# Fitting a nanobody to a greasy patch with an acidic rim

An exposed hydrophobic patch bordered by carboxylates poses a chemical problem: a binder has to cover the nonpolar surface without stranding polar groups that were comfortable in water. The target here, an antibiotic biosynthesis monooxygenase, offered such a site where helices meet a loop and a strand. All structures and binding effects below came from computation, and none should be taken as an experimental result.

Target sequence: MAKVGLFVRLEAKPGKEQAVADFLRGGLALVEQEPETTTWYGIQLGPSTFGIFDTFPDEAGRKAHLGGKVAEALFAHAPDLLAAEPTIEMVDVLASKGA

Starting nanobody: DVQLVESGGGLVQPGGSLRLSCAASGRTSDIIGMGWFRQAPGKAREFVVAINYRDNTKDAVSLEGRFTISRDNAKNTVYLQINSLRPEDTAVYYCASSNRILIIRPLRPEDFQYWGQGTLVTVSS

Structure prediction before any mutation:
């Protein structure tokens, strides 16, 4: 059962909105290689505002994800794609359906 | 919330070195990155150096590598090592923390949510 999660906010540079969306779509392949990542959603919050919401069974799984390939790819592409520093919020999962 | 307390400021001679400390307390699990700023009399607050949760560091190019940040996770503390001190380094040095990754330049005060009260460094002959 997932007990903890991350909420990441991404603000795209003007003209980079589709590139951020594509980056998120491509992130699925990387995250499929992470056995401790229970759920992962690349999401769009507005025309230039995107996010990631993901969950883990425990803090060890979350730490592994934060040190993993998705994070590495984000660090590599963020300067070219994003208008502002990505934010990361540590969340507790209080309730869920499906996972 | 996060509380930050700087220490280690003082009077030093030109060419000397100084190490500042910043201890974090409170909701420290919310900290994604930390950094140092400084403010000289009559000037705007200036970015010095920052470190994120993956130990990536960014420094202000104008400071010529004389300022180095390090972190002790066991103590929730970051350090600022200042070498080859010059009179123009005289300033109040502020520690700051952020829920941002801190990888996009330039880093600005608005990228940080919590701030310490500052510690004064005076460089005089």
């Amino acid at each position: 059962m997932a007990k903890v999660g991350l909420f990441v906010r991404l603000e795209a540079k003007p003209g980079k909105e589709q590139a951020v969306a594509d980056f998120l779509r491509g992130g699925l392949a990387l995250v499929e290689q992470e056995p401790e990542t229970t759920t992962w959603y690349g999401i769009q919050l507005g025309p230039s505002t995107f996010g990631i919401f993901d969950t883990f069974p425990d803090e060890a799984g979350r730490k592994a994800h934060l040190g993993g390939k998705v994070a590495e790819a984000l660090f590599a592409h963020a300067p070219d794609l994003l208008a502002a520093e990505p934010t990361i919020e540590m969340v507790d999962v209080l309730a869920s359906k499906g996972a | 919330d996060v509380q930050l307390v700087e220490s280690g400021g003082g009077l030093v001679q030109p060419g000397g070195s100084l190490r500042l400390s910043c201890a974090a307390s409170g909701r420290t699990s919310d900290i994604i990155g930390m950094g140092w700023f400084r403010q000289a009399p009559g000037k705007a607050r200036e970015f010095v150096v920052a470190i994120n949760y993956r130990d990536n560091t960014k420094d202000a190019v104008s400071l010529e590598g004389r300022f180095t940040i390090s972190r002790d996770n066991a103590k929730n503390t970051v350090y600022l090592q200042i070498n080859s001190l010059r009179p123009e380094d005289t300033a109040v040095y502020y520690c700051a923390s952020s829920n941002r990754i801190l990888i996009i330049r330039p880093l600005r005060p608005e990228d940080f949510q919590y701030w310490g009260q500052g510690t004064l460094v005076t460089v005089s002959s």

Numbering is sequential along each chain, not an antibody scheme. Initially, the binder's CDR2 lay against the target's helical Leu66, Gly67 and Phe75, while CDR3 hydrogen-bonded through its backbone to target Glu85, Pro86 and Ile88. Each candidate was compared with the parent sequence, meaning the best design up to that point.

## Valine in place of Asn56

Think of valine in place of Asn56 as a predicted upgrade to binding. Both side chains packed from CDR2 against target Phe75, but a small hydrocarbon plausibly suited the ring better than an amide that prefers water. Binder Asn52 also gained contact with Phe75, and binder Arg100 gained a hydrogen bond to the target's Glu85 backbone. This became the parent sequence.

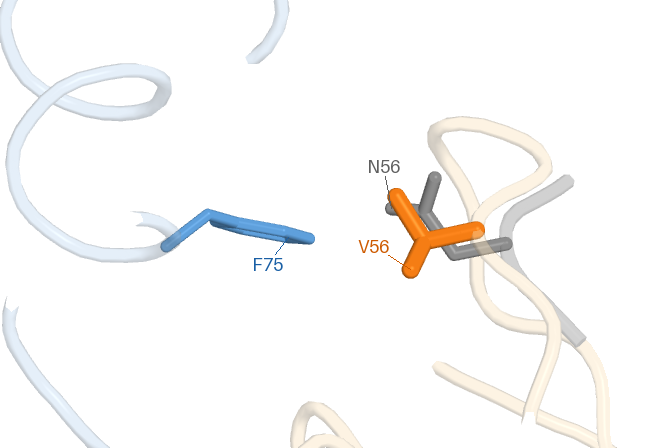
Valine in place of Asn56 beside target Phe75, with the old side chain gray, the new one orange and the target's residues blue. Only one of the repeated predictions is pictured each time, with dashes for its possible hydrogen bonds; the text counts only contacts that most of the models share.

## Leucine in place of Ile101

At a glance, leucine in place of Ile101 seemed neutral for predicted binding. This CDR3 residue kept its packing on target Phe75, Pro86 and Ile88 and its backbone pairing with Pro86. Leucine additionally reached target Leu74, while binder Arg100 lost its new hydrogen bond. Either isomer apparently filled the space adequately, and the parent sequence stayed unchanged.

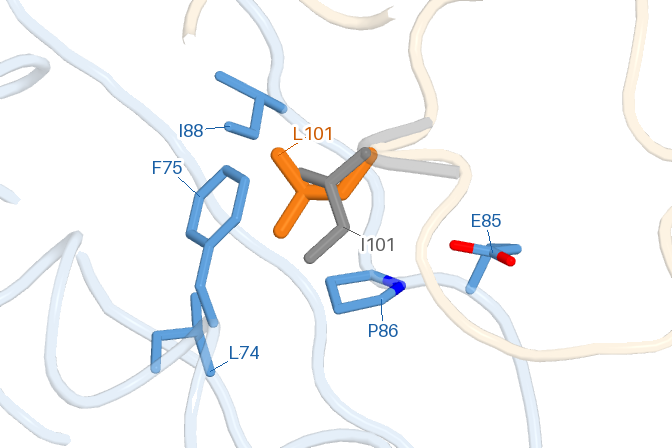
Leucine in place of Ile101, with target Leu74, Phe75, Glu85, Pro86 and Ile88.

## Leucine in place of Arg100

What leucine in place of Arg100 produced was much weaker predicted binding, with no dependable docked arrangement. In CDR3, arginine had lain along target Glu85 and Thr87 and hydrogen-bonded to the Glu85 backbone. A long, positive side chain probably suited this acidic edge in a way leucine could not. The mutation was dropped.

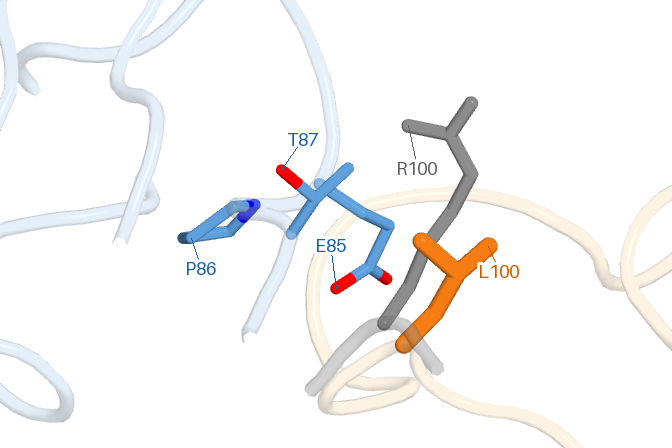
Leucine in place of Arg100, with target Glu85, Pro86 and Thr87.

## Arginine in place of Asn99

With arginine in place of Asn99, the modelled interface was likely worse than the parent's. Arginine formed a salt bridge with target Glu89, but this CDR3 position lost its backbone pairing with target Ile88. Binder Val56 also left Phe75, and Arg100 lost its hydrogen bond. An exposed ion pair seemed poor compensation, and Asn99 stayed.

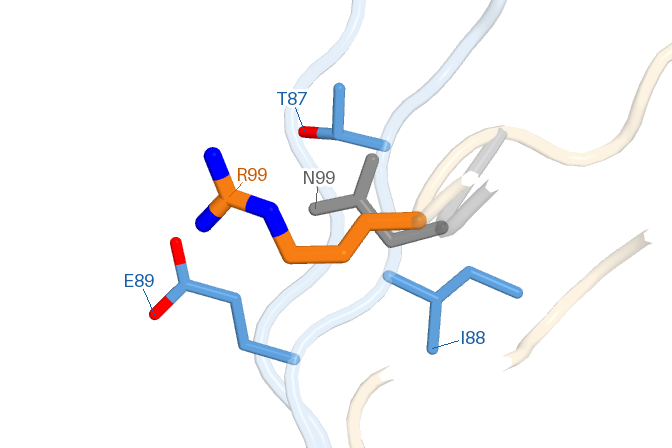
Arginine in place of Asn99, with target Thr87, Ile88 and Glu89.

## Leucine in place of Ile104

Leucine in place of Ile104 was a gain for predicted binding. Isoleucine had packed from CDR3 on target Ala78, Leu82 and Glu85. Leucine traded Leu82 for Pro79 and Ala84, keeping the other contacts and the backbone hydrogen bond to Glu85. Branching one carbon farther out may have fitted this junction of helix and loop better. The mutation joined Val56 in the parent sequence.

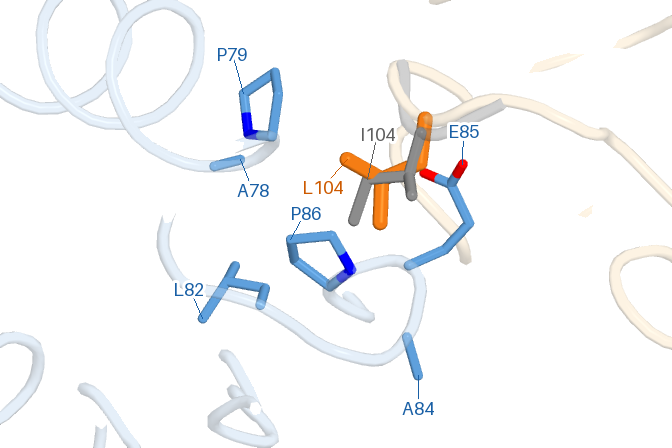
Leucine in place of Ile104, with target Ala78, Pro79, Leu82, Ala84, Glu85 and Pro86.

## Tyrosine in place of Ser29, isoleucine in place of Asn52, glutamine in place of Arg100

Think of this trio as a large downgrade in predicted binding, leaving no credible complex. Ser29 in CDR1 had only grazed target Met90, Asn52 in CDR2 had packed on Phe75, and Arg100 had rested on Glu85 and Thr87. Losing the arginine was a reasonable suspect after the leucine result, but the three effects could not be separated. None was kept.

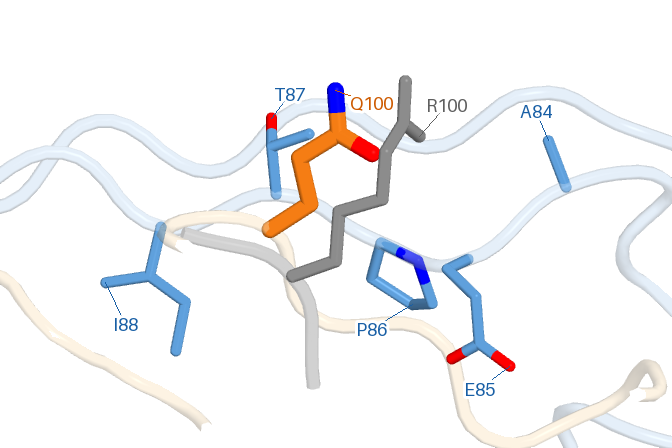
Glutamine in place of Arg100, overlaid on the earlier design's pose, with target Ala84 through Ile88.

## Threonine in place of Asn99

On a quick look, threonine in place of Asn99 seemed to hurt predicted binding badly, and the nanobody could not be placed reliably. Asparagine had paired with target Ile88 through its backbone, yet neither replacement worked as well. Its side chain may have supported a loop shape that long arginine and beta-branched threonine both disturbed. Asn99 remained.

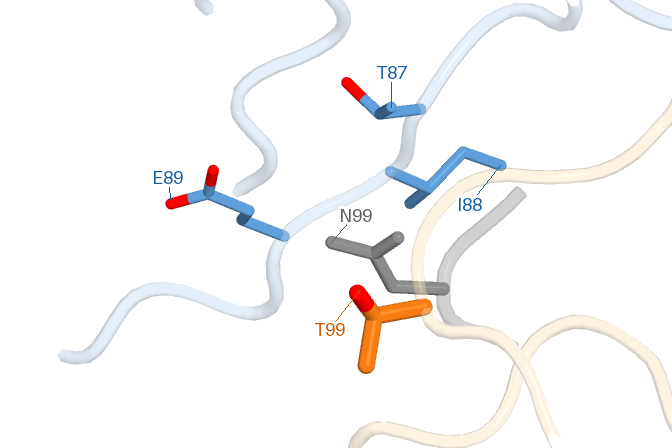
Threonine in place of Asn99, overlaid on the earlier design's pose, with target Thr87, Ile88 and Glu89.

## Asparagine in place of Leu104

Asparagine in place of Leu104 produced far weaker predicted binding and no settled pose. Leucine had covered target Ala78, Pro79 and Ala84, whose side chains offer an amide no hydrogen-bond partners. Similar size was apparently not enough without the hydrophobic character, and leucine was retained.

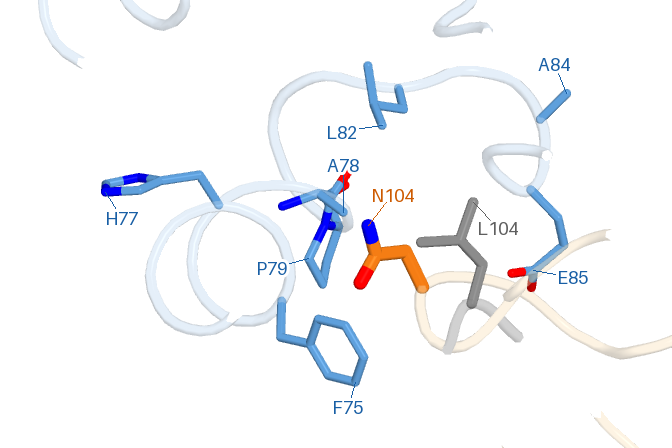
Asparagine in place of Leu104, overlaid on the earlier design's pose, with target residues including Ala78, Pro79, Ala84 and Glu85.

## Leucine in place of Ile103

With leucine in place of Ile103, the computed interface was likely far worse than the parent's, and docking became uncertain. Isoleucine had packed from CDR3 on target Phe75 and Ala78 while its backbone bonded to Glu85. Since the two are isomers, shape was the probable cause, perhaps the loss of branching next to the backbone. Ile103 stayed.

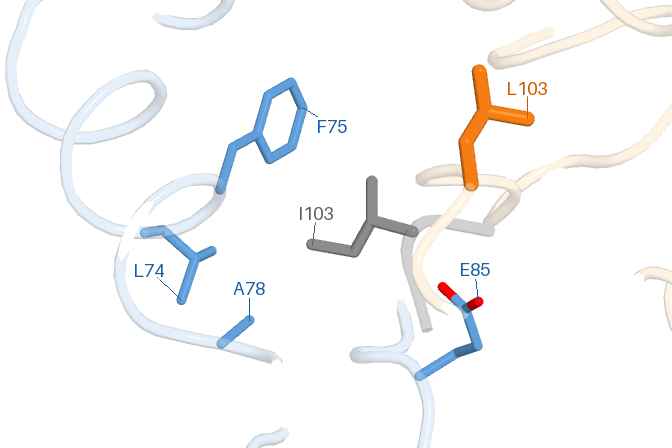
Leucine in place of Ile103, with target Leu74, Phe75, Ala78 and Glu85.

## Phenylalanine in place of Tyr53, isoleucine in place of Leu102, valine in place of Ile103

Together these mutations were a loss for predicted binding, and the pose shifted. Without the hydroxyl, CDR2's Phe53 still packed on target Leu66 and Phe75 but lost the hydrogen bond to Leu66 and the Ile88 contact. In CDR3, position 102 lost its backbone bond to target Glu85, while Val103 kept its own and traded Ala78 for Pro86.

Elsewhere, binder Ile101 reached target Leu66, Leu104 reached Pro86, and Arg105 bonded to Glu85. However, binder Ile32 left target Ile88, Asn52 left Phe75, and Arg54 lost its bond to Leu66. No single mutation could be blamed, and all were discarded.

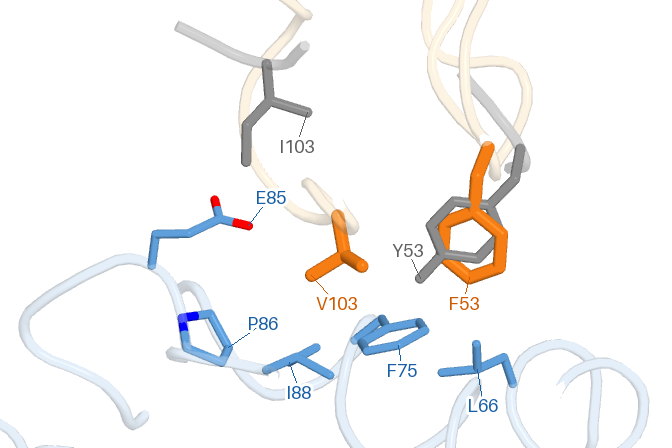
Valine in place of Ile103 and phenylalanine in place of Tyr53, with the old binder overlaid on the new pose and target Leu66, Phe75, Glu85, Pro86 and Ile88.

## Tyrosine in place of Ser29, methionine in place of Tyr53, glutamine in place of Arg54

Think of this set as a severe downgrade in modelled binding, with no convincing placement. Ser29 had contributed little contact, but Tyr53 and Arg54 had both hydrogen-bonded to the target's backbone at Leu66 and packed on Phe75. Replacing both may have loosened CDR2's hold, although Tyr29, never tried alone, could also have mattered. The parent sequence stood.

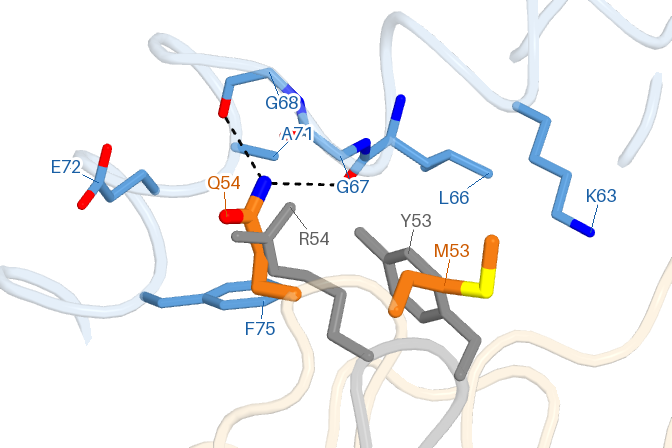
Glutamine in place of Arg54 and methionine in place of Tyr53, with target residues including Leu66, Gly67, Ala71 and Phe75.

## Valine in place of Asp111

On first inspection, valine in place of Asp111 seemed to hurt predicted binding. The CDR3 aspartate had only brushed target Glu85, and valine made no lasting contact. The contacts did not explain the decline; aspartate may have helped organize the loop itself. It was retained.

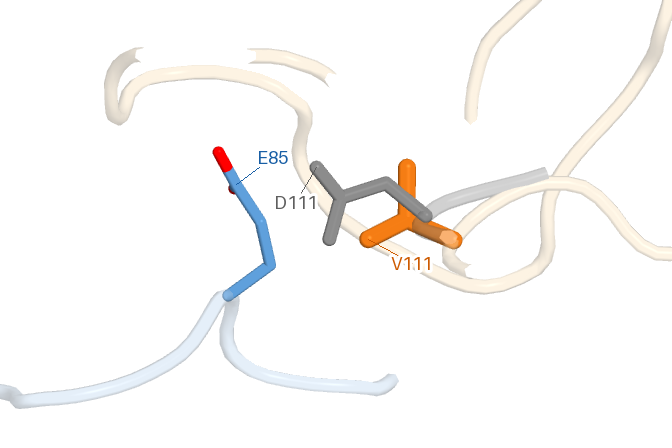
Valine in place of Asp111, with target Glu85.

## Aspartate in place of Gln113

What aspartate in place of Gln113 produced was tighter predicted binding. Neither residue, near the end of CDR3, touched the target consistently, and binder Arg100 lost its hydrogen bond to the Glu85 backbone. The contacts therefore gave no reason for the gain, though they suggested that this bond was dispensable. Asp113 entered the parent sequence.

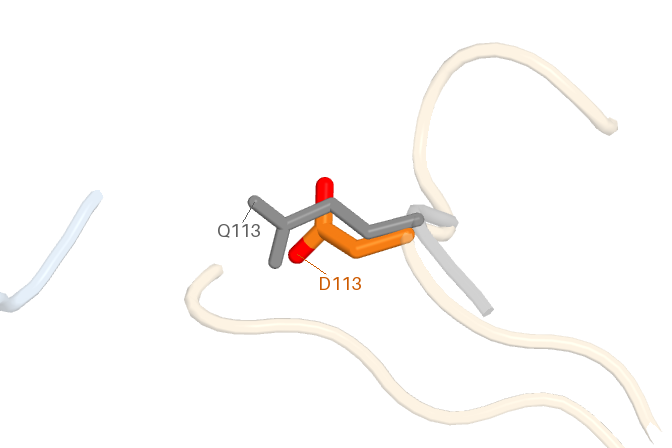
Aspartate in place of Gln113, with no target residue close enough to be drawn.

## Aspartate in place of Leu104

With aspartate in place of Leu104, the modelled interface was likely much poorer than the parent's, and no trustworthy pose emerged. In leucine's spot, a carboxylate would face nonpolar target Ala78, Pro79 and Ala84 and sit near negative Glu85. As with asparagine, losing hydrophobic cover was the likely problem. Leu104 stayed.

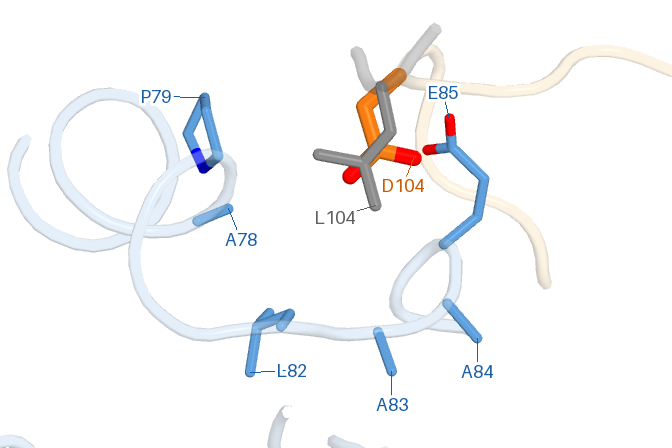
Aspartate in place of Leu104, overlaid on the earlier design's pose, with target residues including Ala78, Pro79, Ala84 and Glu85.

## Serine in place of Tyr53

Serine in place of Tyr53 was a heavy loss for predicted binding, leaving the complex poorly defined. Tyrosine had packed on target Leu66, Phe75 and Ile88 and bonded to the Leu66 backbone. Serine offered a hydroxyl but presumably lacked the reach and surface to do either job. Tyrosine was kept.

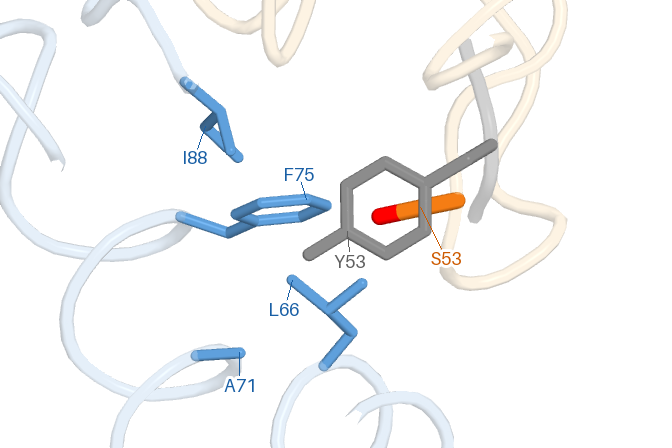
Serine in place of Tyr53, with target Leu66, Ala71, Phe75 and Ile88.

## Arginine in place of Ser29, lysine in place of Arg54, leucine in place of Ile101

Think of this combination as an upgrade in predicted binding. Where serine had skimmed target Met90, Arg29 formed a salt bridge with Asp92, despite approaching the like-charged target Arg62. Lys54 kept contact with target Phe75 but gave up Ala71 and the hydrogen bonds to Leu66 and Gly67. Leu101 again added target Leu74, and binder Asn99 lost packing on Thr87.

The salt bridge was a plausible contributor, especially as Leu101 alone had been neutral in an earlier parent, but nothing isolated it. All three mutations were carried forward.

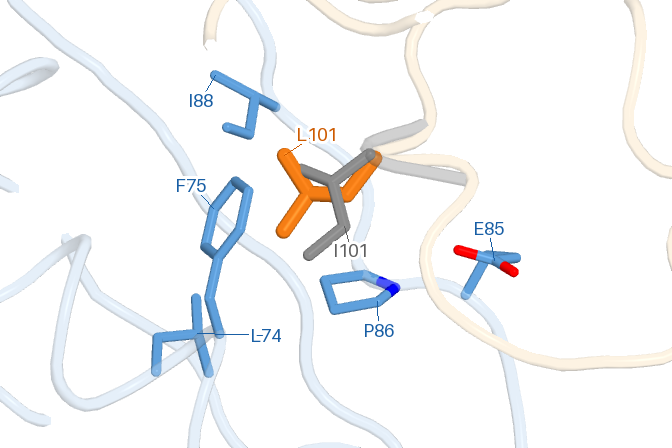
Leucine in place of Ile101, with target Leu74, Phe75, Glu85, Pro86 and Ile88.

## Tyrosine in place of Leu102

In short, tyrosine in place of Leu102 seemed to damage predicted binding greatly, with no reliable bound arrangement. Leucine's contact was a backbone hydrogen bond to target Glu85, so side-chain packing on the target did not explain this. The bond had also vanished in the candidate carrying Ile102, hinting that leucine helped set the loop's shape. The mutation was dropped.

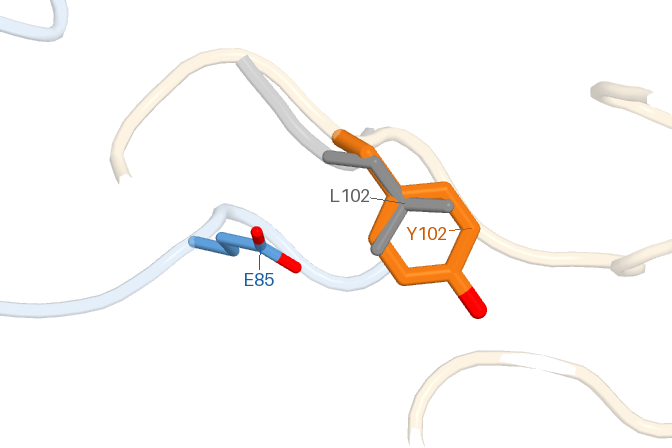
Tyrosine in place of Leu102, with target Glu85.

## The best design and what this target wants

The best design carried Arg29, Lys54, Val56, Leu101, Leu104 and Asp113. Its interface was confidently modelled, and its predicted binding was far better than that of the starting nanobody.

Final nanobody: DVQLVESGGGLVQPGGSLRLSCAASGRTRDIIGMGWFRQAPGKAREFVVAINYKDVTKDAVSLEGRFTISRDNAKNTVYLQINSLRPEDTAVYYCASSNRLLILRPLRPEDFDYWGQGTLVTVSS

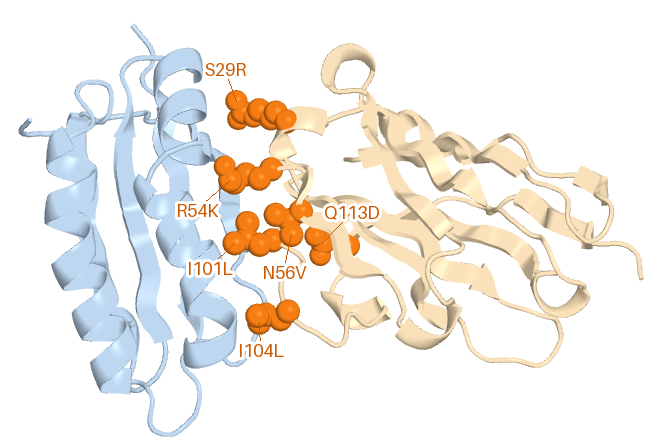
The whole final complex, with the target pale blue, the binder pale orange and the side chains that differ from the start as orange spheres.

The predictions favored hydrophobic cover around target Phe75, with binder Tyr53 also anchoring to Leu66, valine at 56, isoleucine at 103, and leucine or isoleucine at 101. Binder position 104 wanted a nonpolar side chain against target Ala78, Pro79 and Ala84, preferably leucine.

They also favored preserving CDR3's backbone bonds to target Glu85, Pro86 and Ile88, with binder Asn99 and Leu102 left intact and Arg100 along the acidic edge. Binder Arg29 near target Asp92 and Lys54 on Phe75 were supported only in combination, while Asp111 and Asp113 were preferred for reasons the contacts did not reveal.

The modelling argued against polar residues at binder position 104, a small residue at 53, a hydrophobic replacement at 100, and salt bridges bought at the cost of backbone pairing. Even isomer swaps needed checking individually: leucine for isoleucine was predicted to be neutral at 101, very damaging at 103 and helpful at 104.